Student: The target is a DUF4258 domain-containing protein from Exiguobacterium.

Target sequence: MKQSTIINRRKSALKRRISLINLTNDINFKRCIATNHAIVRFIERINPQACRITADHAIQHAFKNAEYVGRHVNEAGEPSRVYRNGALIMRLALHENVVITVFAK

Starting nanobody: QVQLQESGGGLVQPGGSLRLSCAASGFTGGPLSMGWFRQAPGKEREFVAASGLYLGRTNYADSVKGRFTISTDNAKNTVYLQMNSLNSGDTAVYYCAASTGFFLSLGPRSKYKYWGQGTQVTVSS

A model of the two together, with the target as the first chain:
């Protein structure tokens, strides 16, 4: 087995462990990852003057103080978890703290 | 522990100016909105001005529009109120208010869970 292959296998295993630790911490500390779609929707629907970093930061901070509302199934039958902070609605992936989209109500 | 620290109050003559500051600390994730309310003796606490830190919006009470300007420094979790053309009707204790809630309407007092101790502004000839 070539040395570069061994090094790449070790880096991949470490990356998977770090990803698992981060997911666990996200669940325990109300941390999330905003998708590109969620960031674009924040800018389109909520603050057109925000840059992408500002939108991502806003979603992160809003989620930390958000309340669980329930589940939602879209027209394609895809389930999501719904969180709310005031007027901001955040839809998350079912099993991960990944914010798929946002809108104001 | 969440704290809001106001500064900049004082005594000023009619037509004068003051600048109020309020720094927020101790928030998990920081505040999403900050604003100013005021209370004159014998009156109810009333809205003055507020800003959504990530919303790109500000709101003003009609009585202060054109005279007062709210601004924020998001990196410092700080809100400022520039008060120009002051008159005796502006005499009050000014309270900083903050929320971790994301709101489109920034005026209702019930939206703000965190309050400073207040700073006195007195406009006297």
């Amino acid at each position: 087995m070539k040395q570069s292959t061994i090094i790449n296998r070790r880096k991949s295993a470490l990356k998977r462990r770090i990803s698992l630790i981060n997911l666990t911490n996200d669940i325990n500390f109300k941390r999330c990852i905003a998708t590109n779609h969620a960031i674009v929707r924040f800018i389109e629907r909520i603050n057109p003057q925000a840059c992408r970093i500002t939108a991502d930061h806003a979603i992160q901070h809003a989620f930390k103080n958000a309340e669980y509302v329930g589940r939602h199934v879209n027209e394609a039958g895809e389930p999501s978890r719904v969180y709310r902070n005031g007027a901001l609605i955040m839809r998350l992936a079912l099993h991960e703290n990944v914010v798929i989209t946002v809108f104001a109500k | 522990q969440v704290q809001l620290q106001e500064s900049g109050g004082g005594l000023v003559q009619p037509g004068g100016s003051l600048r109020l500051s309020c720094a927020a600390s101790g928030f998990t994730g920081g505040p999403l909105s900050m604003g100013w309310f005021r209370q004159a003796p014998g009156k109810e606490r009333e809205f003055v001005a507020a800003s959504g830190l990530y919303l790109g919006r500000t709101n003003y009470a009609d009585s202060v529009k054109g005279r007062f300007t709210i601004s924020t420094d998001n990196a410092k979790n700080t809100v400022y109120l520039q008060m120009n053309s002051l008159n005796s009707g502006d005499t009050a204790v000014y309270y900083c208010a903050a929320s971790t809630g994301f709101f489109l309407s920034l005026g209702p007092r019930s939206k703000y869970k965190y309050w400073g101790q207040g700073t006195q502004v007195t406009v006297s000839s």

Tutor: Every structure and binding outcome here comes from prediction, not measurement.

Student: Numbering straight along each chain, what happens when the binder's glycine 29 goes to threonine?

Tutor: Gly29, in CDR1, hydrogen-bonds through its backbone to target His61. The mutant ranks far worse than the starting design, and it has no reliable position on the target. Threonine branches close to the backbone, which may be awkward at this point in the loop.

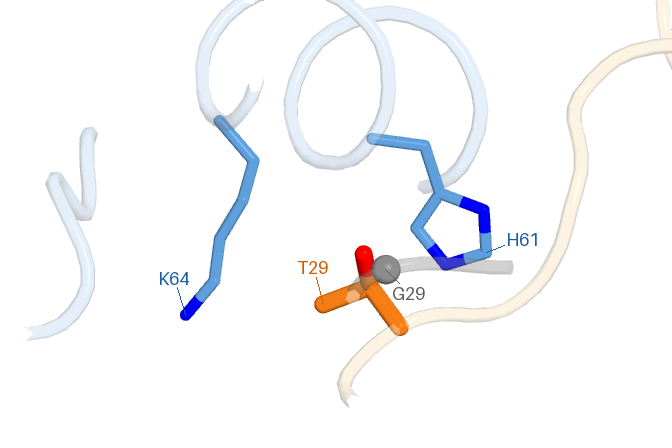
Glycine 29 to threonine near target His61 and Lys64, with the old residue gray, the new one orange and the target's residues blue. Throughout, dashed lines are the polar contacts of just the one model drawn; the discussion ignores those that don't recur across predictions.

Student: What about leucine 104 to glycine?

Tutor: The binder's Leu104, in CDR3, rests against target Ala87. The predicted effect is strongly negative, and the binding mode becomes uncertain. Glycine removes a hydrophobic side chain and makes the backbone more flexible, and either could matter.

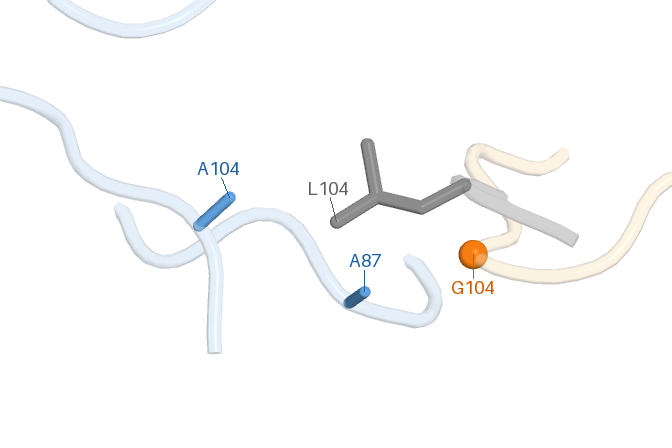
Binder leucine 104 to glycine, beside the target's Ala87 and Ala104.

Student: And tyrosine 54 to glutamine?

Tutor: Tyr54, in CDR2, lies against His57 and Ala58 on a target helix, with a backbone hydrogen bond to target Asn47. This mutation is expected to reduce affinity greatly. No convincing complex emerges, probably because glutamine cannot replace the broad surface of the ring.

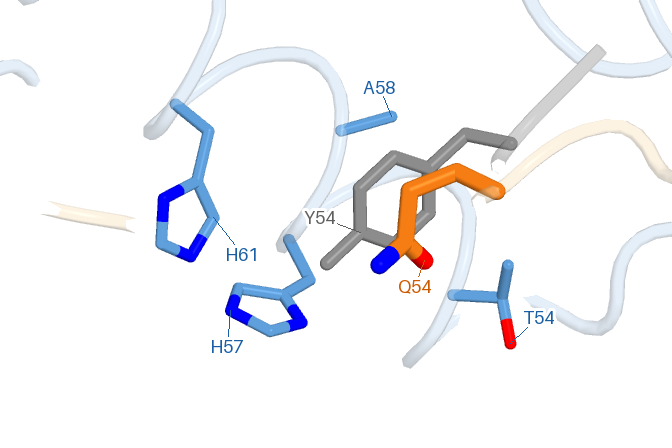
Binder tyrosine 54 to glutamine, overlaid on the earlier pose, with target Thr54, His57, Ala58 and His61.

Student: How does leucine 32 to histidine fare?

Tutor: Leu32, in CDR1, nestles against target His61 and Ala62. The mutant ranks far worse and cannot be placed with confidence. A flat, polar ring likely fits this patch less well than an aliphatic side chain.

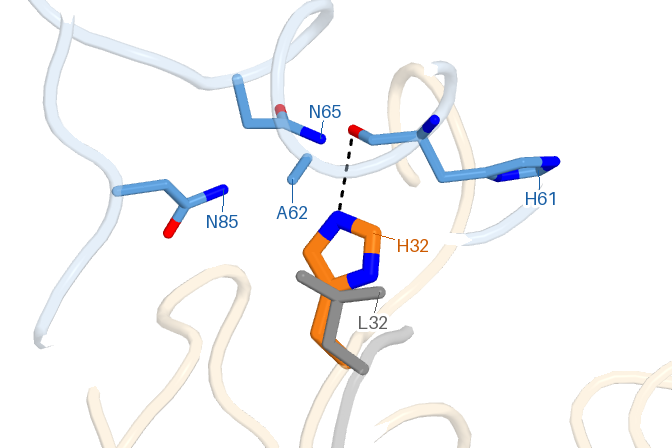
Leucine 32 to histidine, among target His61, Ala62, Asn65 and Asn85.

Student: What does leucine 53 to arginine do?

Tutor: Leu53, in CDR2, has no consistent contact with the target. The predicted effect is positive, and this mutant becomes the running best. Arg53 lies against target His61, while binder Gly30 gains a backbone hydrogen bond to that histidine and binder Thr28 loses its own to target Asn65. Arginine's length probably lets it reach a ring that leucine could not.

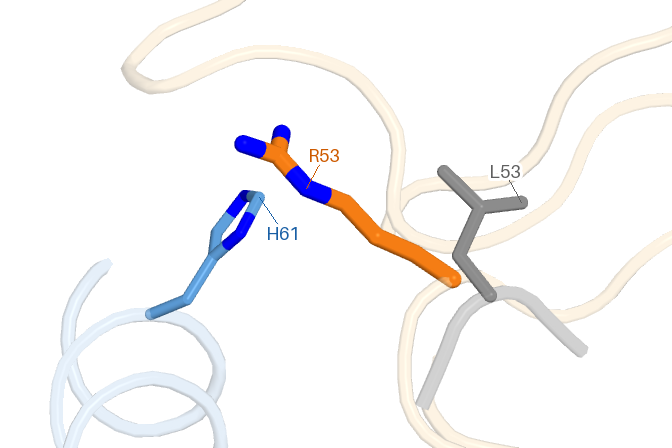
Leucine 53 to arginine, next to target His61.

Student: With Arg53 in place, what about leucine 32 to asparagine?

Tutor: The binder's Leu32 still sits against target His61 and Ala62. Compared with the running best, the mutation is expected to reduce affinity sharply. The nanobody finds no dependable placement. Asparagine is roughly leucine's shape but polar, which suggests that hydrophobic character matters here.

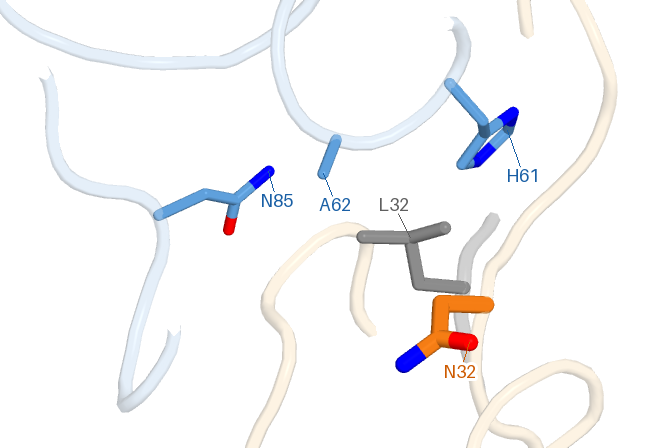
Leucine 32 to asparagine, with target His61, Ala62 and Asn85.

Student: Suppose proline 31 to asparagine, glycine 101 to proline and leucine 104 to isoleucine come together?

Tutor: In the running best these binder residues only graze the target: Pro31 at His61, Gly101 at Asn85, and Leu104 at Ala87 and Ala104. The combination ranks far worse, leaving the complex poorly defined. Removing one proline and adding another could reshape both CDR1 and CDR3, but no single mutation can be blamed.

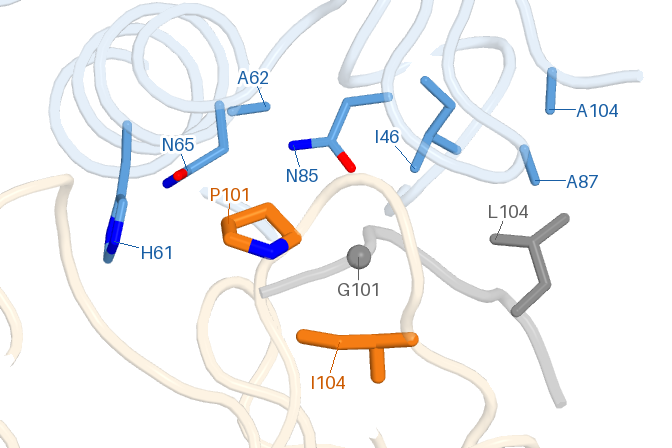
Leucine 104 to isoleucine and glycine 101 to proline, overlaid on the earlier pose, with target residues including Asn85, Ala87 and Ala104.

Student: What happens with leucine 32 to threonine?

Tutor: This again replaces the binder leucine that covers target His61 and Ala62. The predicted effect is strongly negative. Thr32 only brushes His61, and binder Phe102 leaves target Phe42 and Ile46 for Ala58, His61 and Ala62. The shorter side chain seems to leave a gap that draws the phenylalanine away from its usual partners.

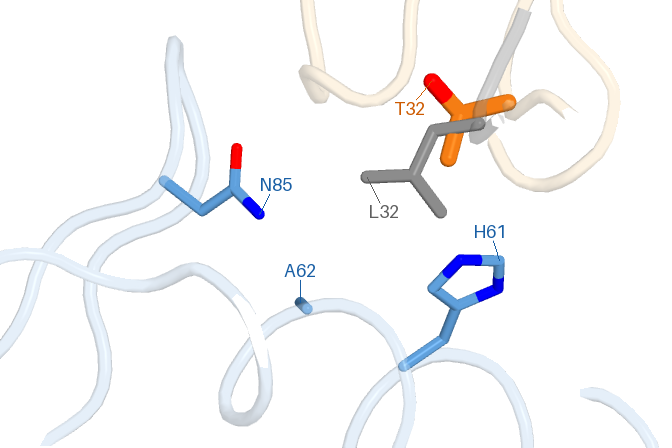
Leucine 32 to threonine, near target His61, Ala62 and Asn85.

Student: And phenylalanine 102 to serine?

Tutor: Phe102, in CDR3, fits among target Phe42, Ile46, Asn85 and Leu88. Its backbone also hydrogen-bonds to target Asn85 and to the backbone of Ala87. This mutant ranks far worse, with no trustworthy binding mode. A small, polar serine presumably leaves that largely hydrophobic pocket unfilled.

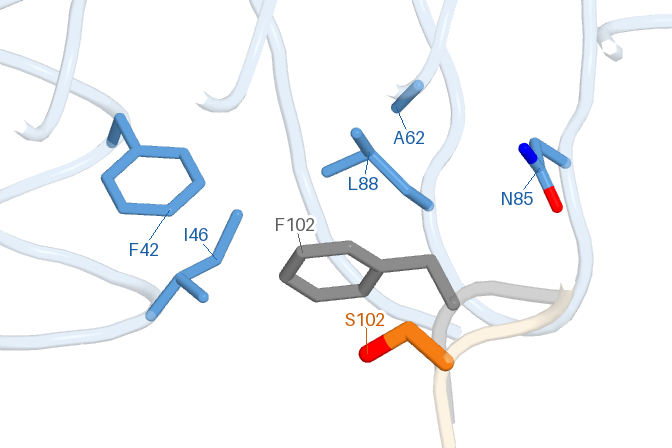
Phenylalanine 102 to serine, overlaid on the earlier pose, with target Phe42, Ile46, Ala62, Asn85 and Leu88.

Student: What about glycine 29 to serine, serine 33 to alanine and serine 105 to glutamate together?

Tutor: Of these binder residues, only Gly29 has a steady contact, its backbone hydrogen bond to target His61. The trio is expected to enhance affinity, and all three join Arg53 in the running best. Ser29 keeps that bond, while Ala33 and Glu105 make no lasting contact, so the contacts don't explain the gain or single out a mutation. Still, unbranched serine is tolerated in this setting, whereas threonine earlier was not.

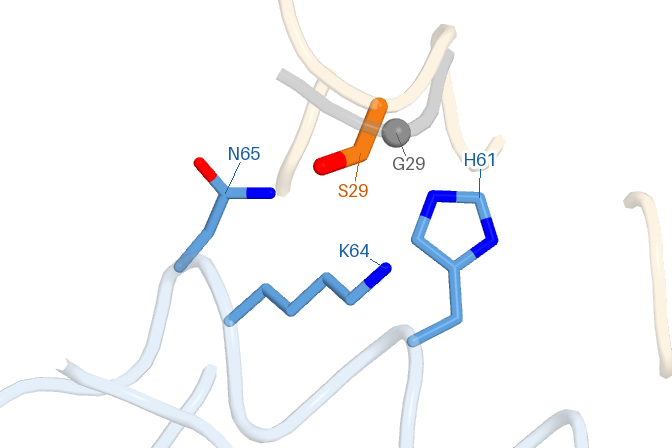
Glycine 29 to serine, beside target His61, Lys64 and Asn65.

Student: How does leucine 55 to isoleucine compare?

Tutor: Leu55, in CDR2, makes a backbone hydrogen bond to target Asn47. The mutant ranks better, so Ile55 is carried forward. It only skims Asn47, but binder Leu32 picks up its packing against target Ala62 again. Isoleucine's branching may subtly adjust how the loops sit, though the local contacts alone don't account for the improvement.

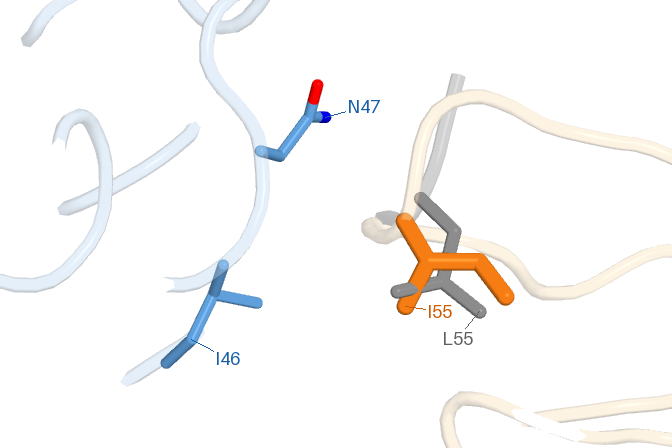
Leucine 55 to isoleucine, by target Ile46 and Asn47.

Student: What does tyrosine 54 to lysine do?

Tutor: The binder's Tyr54 now lies across target His57, Ala58 and His61, hydrogen-bonds to His61, and retains its backbone bond to Asn47. The predicted effect is strongly negative, and no clear docking arrangement remains. As with glutamine, a flexible chain with a polar tip seems a poor substitute for the aromatic ring.

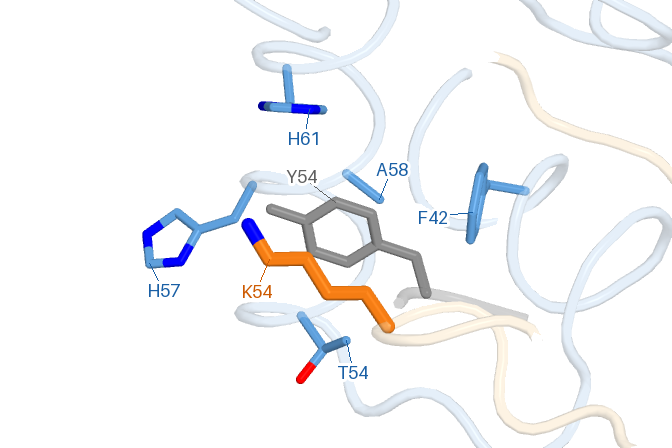
Binder tyrosine 54 to lysine, with target Phe42, Thr54, His57, Ala58 and His61.

Student: And serine 29 to threonine, proline 31 to leucine and phenylalanine 102 to asparagine in one mutant?

Tutor: Binder Ser29 has its backbone bond to target His61, which Pro31 lightly touches, and Phe102 fills the pocket formed by target Phe42, Ile46, Asn85 and Leu88. Together the mutations are expected to reduce affinity greatly. The nanobody's placement becomes doubtful. Threonine at 29 and loss of the ring at 102 each fare badly alone, so both are plausible causes, and the part played by Leu31 is unknown.

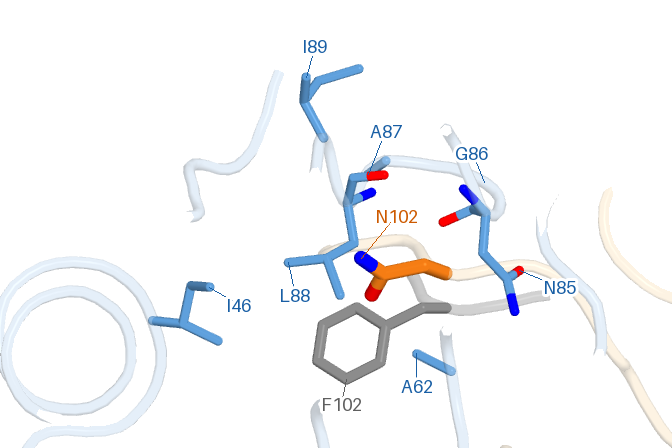
Phenylalanine 102 to asparagine, overlaid on the earlier pose, with target residues including Ile46, Asn85, Ala87 and Leu88.

Student: What about threonine 28 to valine?

Tutor: In the running best, Thr28 of CDR1 has no regular partner on the target. The predicted effect is about neutral, and threonine stays. Val28 has no partner either, so trading a hydroxyl for a methyl probably matters little here.

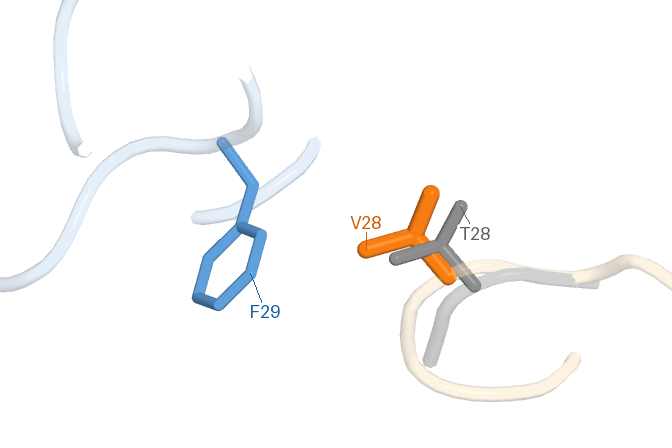
Threonine 28 to valine, shown with the target's Phe29.

Student: How do arginine 53 to glycine, glycine 56 to arginine and phenylalanine 102 to lysine fare together?

Tutor: Binder Arg53 leans on target His61, Gly56 just reaches target Asn47, and Phe102 occupies its pocket. The mutant ranks far worse and yields no credible complex. Putting a charge in a hydrophobic pocket is likely costly, as is giving up the arginine contact, but the three effects cannot be separated.

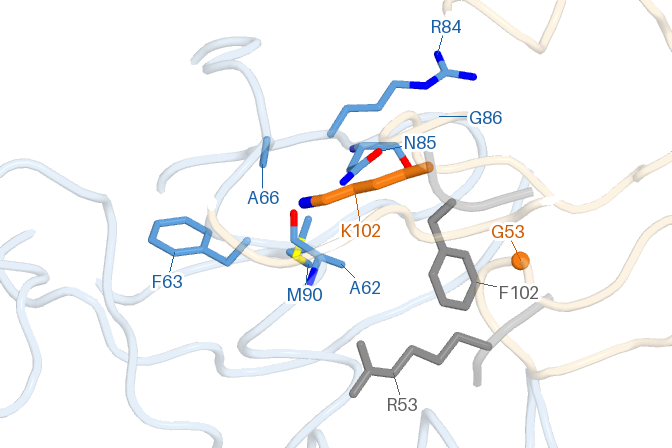
Phenylalanine 102 to lysine and arginine 53 to glycine, overlaid on the earlier pose, with target residues including Ala62, Phe63, Asn85 and Gly86.

Student: What happens with glycine 101 to glutamate?

Tutor: Gly101, in CDR3, makes only glancing contact with target Asn85. The predicted effect is negative. Glu101 settles against target Gly86, but three binder residues lose packing on the target: Leu32 with Ala62, Thr100 with Asn65, and Phe103 with Gly86. Making room for a side chain here appears to displace its neighbours.

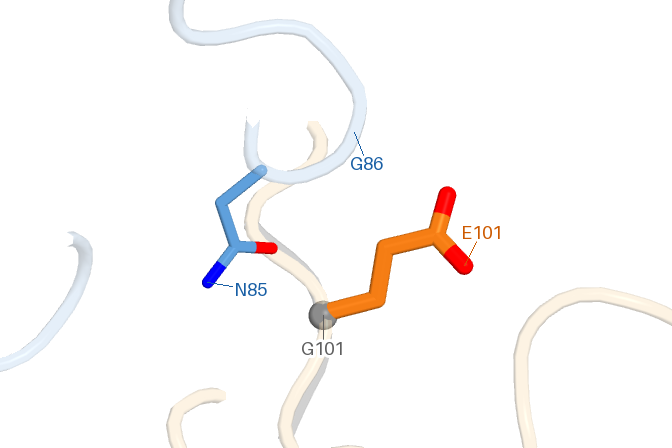
Glycine 101 to glutamate, with the old binder overlaid on the new pose, near target Asn85 and Gly86.

Student: And glycine 56 to alanine?

Tutor: Gly56, in CDR2, is in marginal contact with target Asn47. The mutant ranks about the same, so the running best is unchanged. Ala56 rests against target Gln49, but such a small contact at the rim probably adds little.

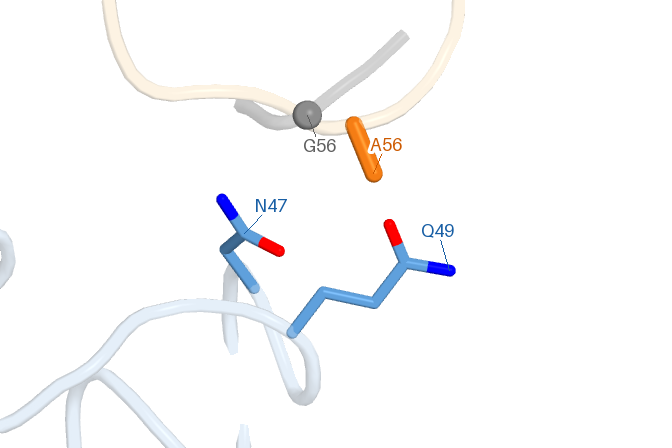
Glycine 56 to alanine, beside target Asn47 and Gln49.

Student: Which design is best overall?

Tutor: It is the one carrying glycine 29 to serine, serine 33 to alanine, leucine 53 to arginine, leucine 55 to isoleucine and serine 105 to glutamate. It ranks far better than the start, and its interface is predicted with confidence.

Final design: QVQLQESGGGLVQPGGSLRLSCAASGFTSGPLAMGWFRQAPGKEREFVAASGRYIGRTNYADSVKGRFTISTDNAKNTVYLQMNSLNSGDTAVYYCAASTGFFLELGPRSKYKYWGQGTQVTVSS

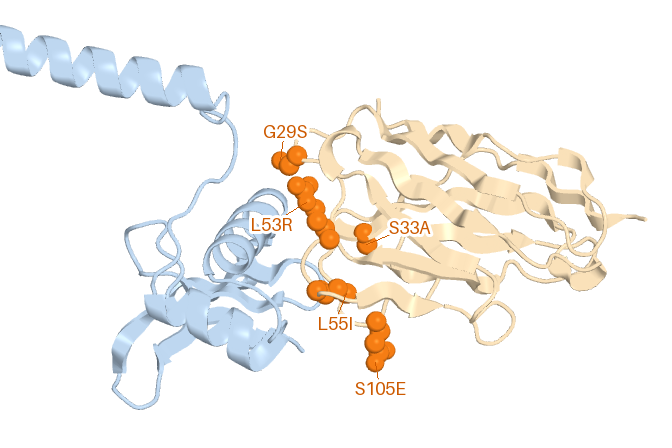
The whole final complex, with the target pale blue, the binder pale orange and the side chains that differ from the start as orange spheres.

Student: So what does this target want from a binder?

Tutor: The predictions favor two aromatic residues and a leucine at the heart of the interface. Binder Phe102 fills the pocket at target Phe42, Ile46 and Leu88, with backbone bonds to Asn85 and Ala87. Binder Tyr54 covers the target helix at His57, Ala58 and His61, and binder Leu32 supplies aliphatic bulk against His61 and Ala62.

They also favor surrounding target His61, with a long arginine at binder position 53 and backbone hydrogen bonds from small residues: glycine or serine at 29, and glycine at 30. In CDR3, glycine at 101 appears to let Thr100 and Phe103 keep their places against target Asn65 and Gly86. Isoleucine is preferred to leucine at binder position 55, whereas Ser29, Ala33 and Glu105 are supported only as a group. Positions 28 and 56 accept the modest mutations tried.

On the binder, the predictions argue against polar or charged replacements for the rings at 54 and 102, polar or shorter residues at 32, threonine at 29, glutamate at 101 and glycine at 104. A new contact is not expected to enhance affinity by itself, so they favor adding one only where the central packing stays intact.